User: A phenylalanine near the N terminus stands out in a helical surface rich in charged residues. The target is a bacterial rubrerythrin diiron-binding domain-containing protein, and the binder is an antibody Fv.

Target: MDIFQFAMQMEVDGEKYYRNLAKKAPHKGIANILNMLADDEMKHYNVFRELKSKTPEMLATQVLANAKNVFQKMKDESPDIKFDISDIELYKKAQEVEKESQDFYLEKSKEIKQQPQREMFLRIAEEEERHYFLLDHLIDFLSKPYTWLENAEFFHLDEY

Starting Fv: VH: EVKLVESGEGLVKPGGSLKLSCAASGFDFSVRRMSWVRQTPEKRLDWVAYIYNSGSSKYYADTVKGRFTISRDNARNTLYLQMSSLKSEDTAMYYCTRNRLLFNGGQLEVWGTGTTVTVSS VL: DIVMTQSQKFMSTSVGDRVSVTCKASQNVYDYLAWYQQKSGQSPKVVIYSASNRHSGVPDRFTGSGSGTDFTLTISNVQSEDLAEYFCHQYLFLPNTFGGGTKLEIK

Here is the predicted structure of the unmutated complex.
Amino acid sequence: MDIFQFAMQMEVDGEKYYRNLAKKAPHKGIANILNMLADDEMKHYNVFRELKSKTPEMLATQVLANAKNVFQKMKDESPDIKFDISDIELYKKAQEVEKESQDFYLEKSKEIKQQPQREMFLRIAEEEERHYFLLDHLIDFLSKPYTWLENAEFFHLDEY
Amino acid sequence: EVKLVESGEGLVKPGGSLKLSCAASGFDFSVRRMSWVRQTPEKRLDWVAYIYNSGSSKYYADTVKGRFTISRDNARNTLYLQMSSLKSEDTAMYYCTRNRLLFNGGQLEVWGTGTTVTVSS
Amino acid sequence: DIVMTQSQKFMSTSVGDRVSVTCKASQNVYDYLAWYQQKSGQSPKVVIYSASNRHSGVPDRFTGSGSGTDFTLTISNVQSEDLAEYFCHQYLFLPNTFGGGTKLEIK
């Protein structure tokens, strides 16, 4: 399996994981955020599919800014939100996999000779880092939703 | 050809220590998550530990946490399991495994030949 | 921990028959379920992953089905080389856990 097919497999597996997690999400706002992560994975898949033969355009992820808007709406609608945290392990697993994906794309970029392909691996690695940060905040939110929504860190989510 | 070959078999007394090694070849070891799985004399399969591609994250079954250490040397394509404070219930065939891709990384797609650890007084 | 139950420890069959090995998870694991085959004296090898996907090189007489908590490995037109022990394995939650195994024998 060449490196592009390997990357495509990773992104398909990630998209599926986030879609499954969204189906089980405790709130429609959380489901929306998880589906945004899945959409980013499919965006990356489509980029890797074409990257072998050409340099496709990739729009930068807006996942952090969009997630901030979802959190603000949840705060406005349900200030006393409480969640069943029995699935928190699945969010932590996703967070660790996003870090592993970032590390993988950074390492493999060192082996790519064609500069446009190498730069795309670096850009996707940066987007996996944004996924990591989003999941970190989701885990905090699911654990302590009231305290998190009142925390100043929430208001800076889109500055990453 | 993808190969995983374990070594370090031994007979040890309870409380003893042993280090297992797994030599990997035929694939890019540095980008793959790896695991140790054991099979007891009763044929039960128990996951023991896994380690992420860089070694940055390590996870252990509760039954071995604090006693076993998983590690890897990506320059030498080698996976390790340092076992200490061994108990009779640690007696098993130990397999080195290569995990599947990241989000399916708990699935064990390639298994080594196995190495035997026997703990008895 | 998620308990994976294979209620049949032994199953007898004849060459050409159809046999089904069942596995029940104590909670929803979606399709993060694999089946391994272990022949006497050998290491386990994966037959099915993601509940229903055949691993490369596995004959199409092996079929995985189910999702959530109830899973089945079906072997149609059983051959003598299919005599082995079969283990299910959930890999969604830590610790990743295995079923107790089902040994398939020919009469």

How should I read the mutants?

Reply: Every structure and outcome here comes from a computer model, with nothing measured. Each mutant is compared with the running best. HC and LC mark the antibody's heavy and light chains, numbered sequentially, and unmarked residues are the target's.

User: What does HC Y52L do?

Reply: It is expected to help, and becomes the running best. In CDR-H2, leucine touches Glu96 and Glu100 just as tyrosine does. HC Arg33 gains a salt bridge to Glu96 and HC Tyr50 a hydrogen bond, so the smaller side chain may give its neighbours room.

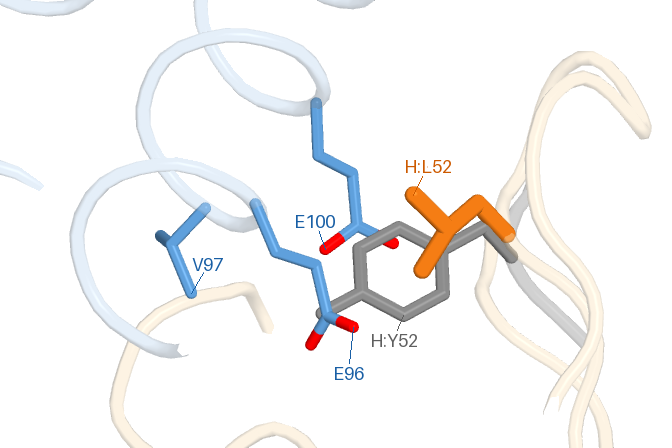
HC Y52L near Glu96, Val97 and Glu100, with the old side chain gray, the new one orange and target residues blue. Each close-up shows one of several predicted models, with close polar atoms joined by dashes; the text goes by what most predictions agree on, which may be fewer bonds.

User: And LC Y30H?

Reply: This mutant is predicted to bind much more tightly and is carried forward. The CDR-L1 tyrosine rests against Lys24, whereas histidine, in a shifted pose, hydrogen-bonds to Ser86 and Asp87 and meets Leu90. A compact polar ring seems to suit this helix end.

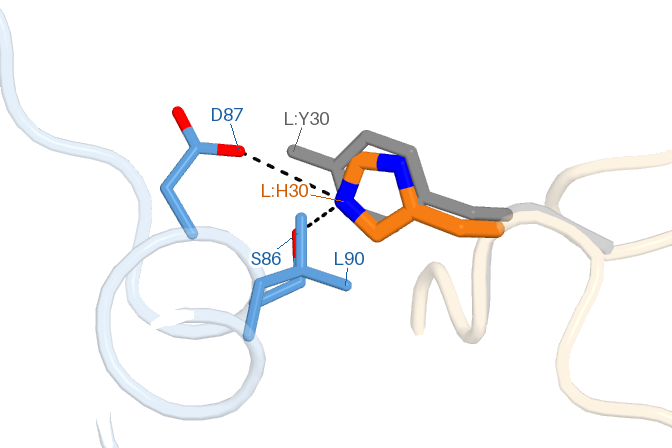
LC Y30H with Ser86, Asp87 and Leu90, the old binder superimposed on the new pose.

User: What about HC N53R + L102P?

Reply: The predicted effect is strongly negative, so the running best stays. HC Asn53 hydrogen-bonds with Glu100, and HC Leu102 in CDR-H3 covers Gln9, Met10 and Asp13. The model cannot place the mutant reliably, leaving no contacts to show which mutation is responsible.

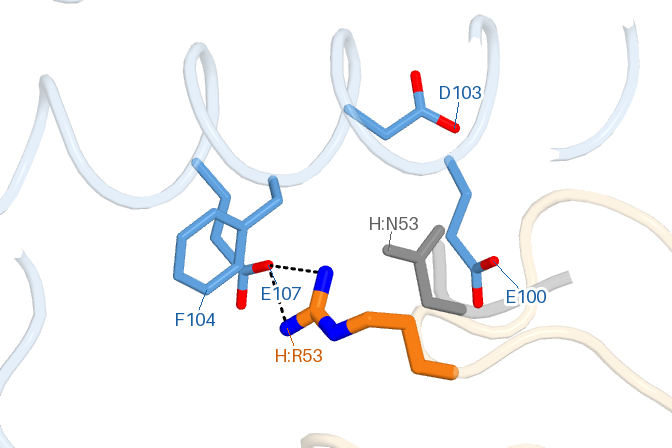
HC N53R near Glu100, Asp103, Phe104 and Glu107.

User: How does HC Y50R + S57T with LC Y32T fare?

Reply: Predicted binding is about the same, and the mutant is set aside. HC position 50 loses hydrogen bonds to Lys93 and Glu96, LC position 32 loses its bond to Tyr17, and HC position 57 still only grazes Lys99. A new bond from HC Tyr59 to Glu96 may compensate.

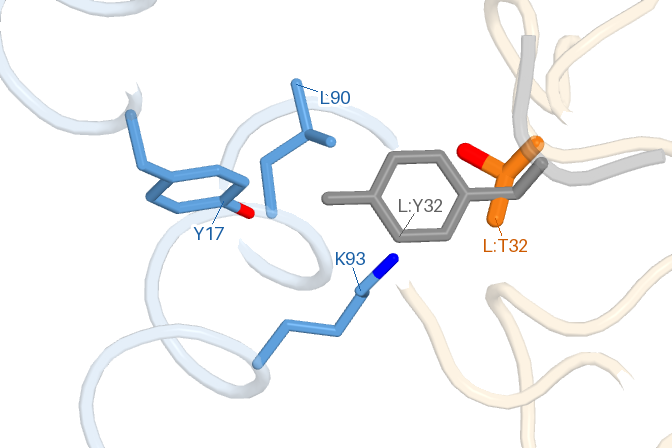
LC Y32T beside Tyr17, Leu90 and Lys93.

User: What happens with HC L52I + S54H + L101Y?

Reply: Together they are predicted to diminish binding sharply and are dropped. HC Ile52 keeps Glu100 but loses Lys99, HC His54 bonds to Asp103's backbone and reaches Glu107, and HC Tyr101 stays against Phe6. HC Arg33 and HC Asn53 lose some of their hold on Glu100, a possible cause that no single mutation explains.

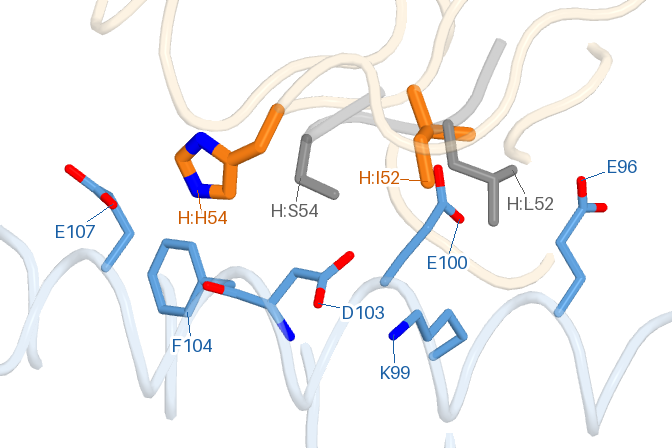
HC L52I + S54H around Lys99, Glu100, Asp103 and Glu107.

User: And HC V31Y + F103L?

Reply: The pair is predicted to boost binding, giving a new running best. In CDR-H1, tyrosine keeps valine's contacts with Phe6 and Phe104, reaches Lys108 and hydrogen-bonds to Met1's backbone. In CDR-H3, leucine keeps Asp13 and Tyr17 but gives up Gly14, Ala94 and Val97. A ring plausibly suits the two phenylalanines, though the credit cannot be divided.

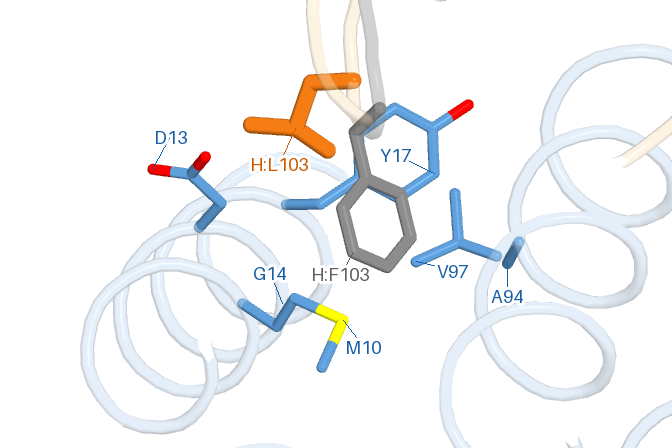
HC F103L among Asp13, Gly14, Tyr17, Ala94 and Val97.

User: What of HC N53M + L103F with LC D31E?

Reply: The model sees little difference, so the running best holds. HC Met53 trades a hydrogen bond to Glu100's backbone for contact with Phe6, Met10 and Phe104, while HC Phe103 regains Gly14, Ala94 and Val97. LC position 31 has no lasting contact either way. Lost hydrogen bonds to Asp103 and Tyr17 may offset the extra packing.

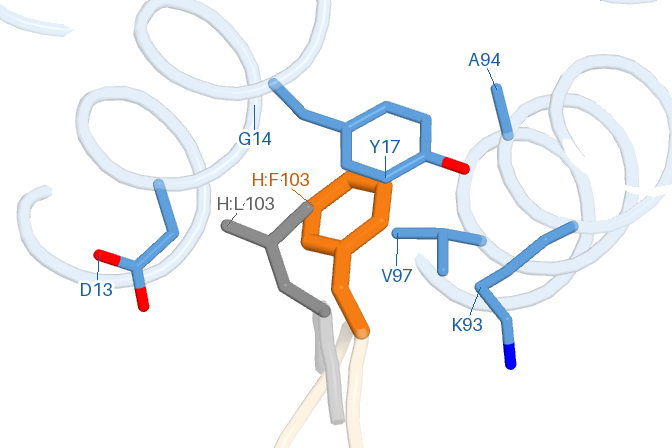
HC L103F among Tyr17, Lys93, Ala94 and Val97.

User: How about HC Y50Q + S54Y + L102P?

Reply: This mutant is more likely to bind, by the model, and takes over as the running best. HC Gln50 lets go of Glu96, which HC Tyr59 picks up. HC Tyr54 exchanges serine's hydrogen bond to Asp103 for a ring lying across Asp103, Phe104 and Glu107. HC Pro102 retains only Asp13, while HC Leu103 moves toward Met10. Proline is evidently tolerated here, but no mutation is isolated.

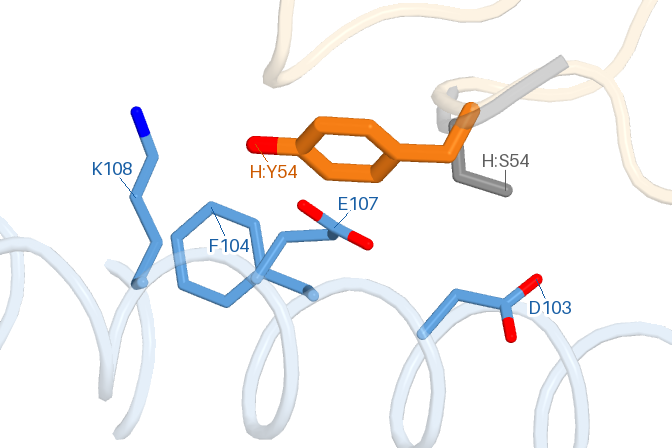
HC S54Y against Asp103, Phe104 and Glu107.

User: What does HC Y31N + L52Y + Y54W give?

Reply: It is expected to hurt badly and is not kept. The mutations remove the ring against Phe6 and Phe104, restore bulk beside Glu100 and enlarge the ring over Asp103. Any could matter, but the predicted complex is too uncertain to say.

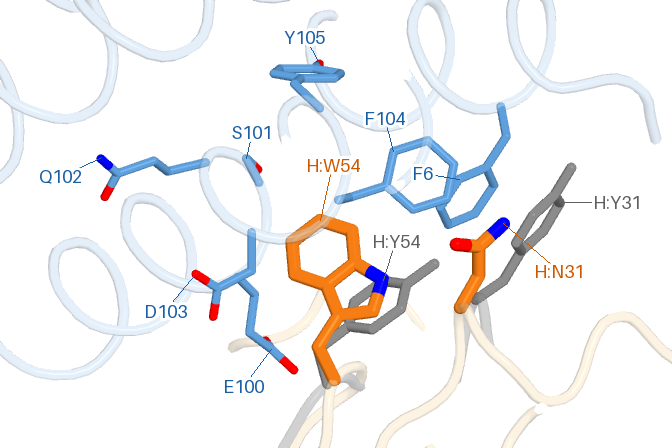
HC Y31N + Y54W near Phe6, Asp103 and Phe104, the mutant overlaid on the earlier design's pose.

User: And HC L101R?

Reply: Predicted binding is far weaker, and the leucine stays. It sits against Phe6, whereas the arginine mutant has no dependable placement. A long, charged side chain probably suits this nonpolar spot poorly.

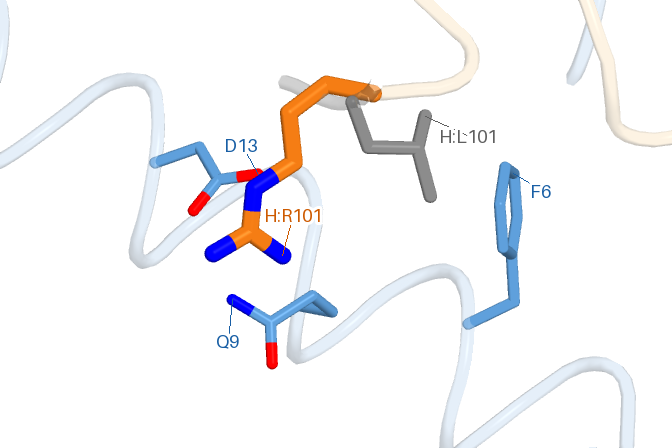
HC L101R near Phe6, Gln9 and Asp13.

User: What about HC N53R alone?

Reply: It is much less likely to bind, by the model, and is rejected. Arginine forms a salt bridge with Glu100 but loses asparagine's hydrogen bond to that residue's backbone. CDR-H1 also loses contacts with Lys108 and Met1, suggesting that the bulky, charged side chain displaces it. This mutation may also account for the earlier result with HC N53R + L102P.

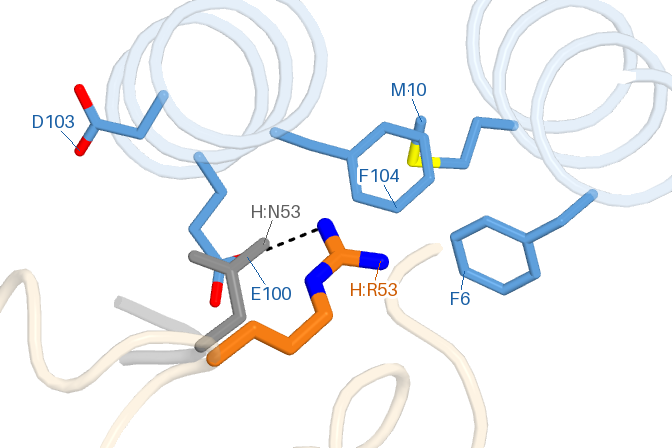
HC N53R among Phe6, Met10, Glu100 and Phe104.

User: How does HC D28Y + Y54T with LC N28L compare?

Reply: The predicted effect is roughly neutral, leaving the running best in place. HC Tyr28 and LC Leu28 touch Met1 and Ser86 respectively, without the former hydrogen bonds. HC Thr54 meets Asp103, Phe104 and Glu107 as tyrosine does, so a ring may be optional there.

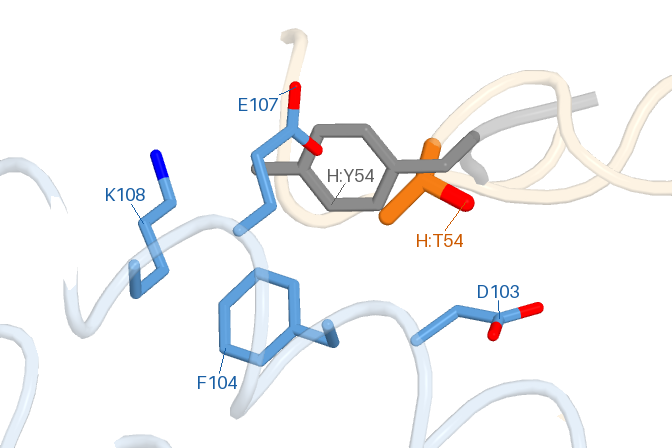
HC Y54T facing Asp103, Phe104 and Glu107.

User: And HC Y59L + L103Y?

Reply: The pair is predicted to bind far more weakly and is discarded. HC Leu59 cannot hydrogen-bond to Glu96, although HC Gln50 steps in. HC Tyr103 leaves Met10 and Glu100 for Asp13, Gly14 and Tyr17, keeping Val97. Phenylalanine is tolerated there in an earlier combination, so ring size alone is a doubtful explanation.

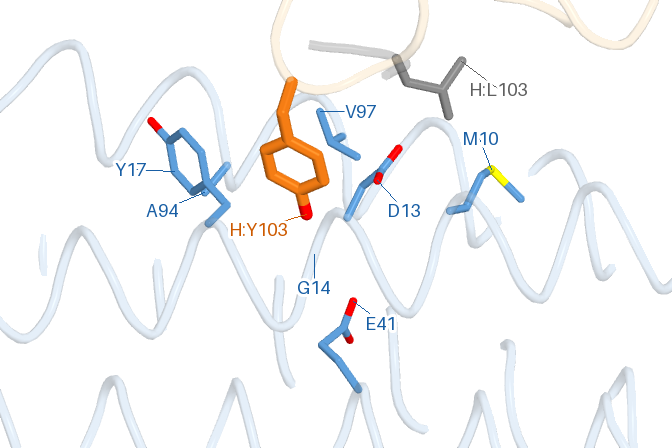
HC L103Y near Met10, Asp13, Tyr17 and Val97, the old binder superimposed on the new pose.

User: What does HC Y54F + L103I do?

Reply: It is expected to hurt considerably, so the running best stands. HC Phe54 keeps tyrosine's contacts, while HC Ile103 holds Val97 but swaps Met10 and Glu100 for Tyr17. HC Arg33 and HC Asn53 also loosen around Glu100. Isoleucine's branching may fit poorly, though the missing hydroxyl could contribute.

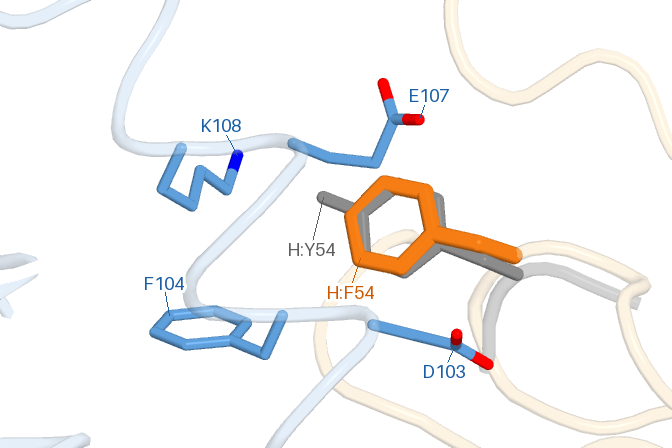
HC Y54F beside Asp103, Phe104 and Glu107.

User: Which design is best overall?

Reply: It carries HC V31Y + Y50Q + Y52L + S54Y + L102P + F103L and LC Y30H. It is predicted to bind much more tightly than the start, with a confidently modelled interface.

Final Fv: VH: EVKLVESGEGLVKPGGSLKLSCAASGFDFSYRRMSWVRQTPEKRLDWVAQILNYGSSKYYADTVKGRFTISRDNARNTLYLQMSSLKSEDTAMYYCTRNRLPLNGGQLEVWGTGTTVTVSS VL: DIVMTQSQKFMSTSVGDRVSVTCKASQNVHDYLAWYQQKSGQSPKVVIYSASNRHSGVPDRFTGSGSGTDFTLTISNVQSEDLAEYFCHQYLFLPNTFGGGTKLEIK

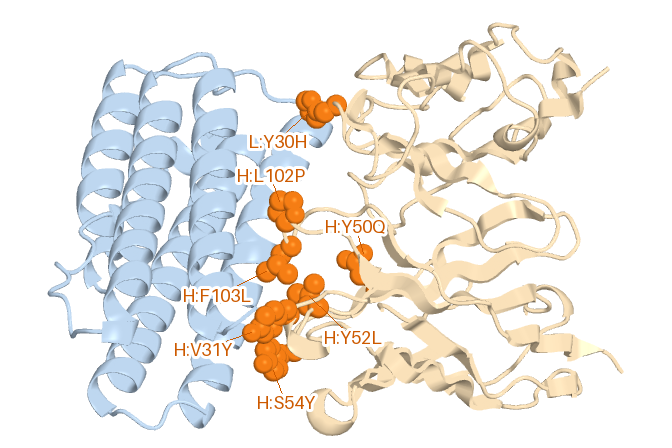
The whole final complex, with the target pale blue, the binder pale orange and side chains that differ from the start as orange spheres.

User: What does this target want from a binder?

Reply: The predictions favor nonpolar cover for Phe6 and Phe104, from HC Tyr31, HC Tyr54 and HC Leu101, and for Met10 and Val97, from HC Leu103. Glu96 and Glu100 take polar partners: salt bridges from HC Arg33 and hydrogen bonds from HC Tyr59 and HC Asn53. Single mutations most clearly support leucine over tyrosine at HC position 52, and histidine at LC position 30, facing Ser86 and Asp87.

The predictions argue against arginine at HC positions 53 and 101, despite the acidic surroundings. Tyrosine or isoleucine at HC position 103 is also suspect, though seen only in combinations. Several mutants with weaker predicted binding loosen the contacts around Glu100, so that network looks worth preserving.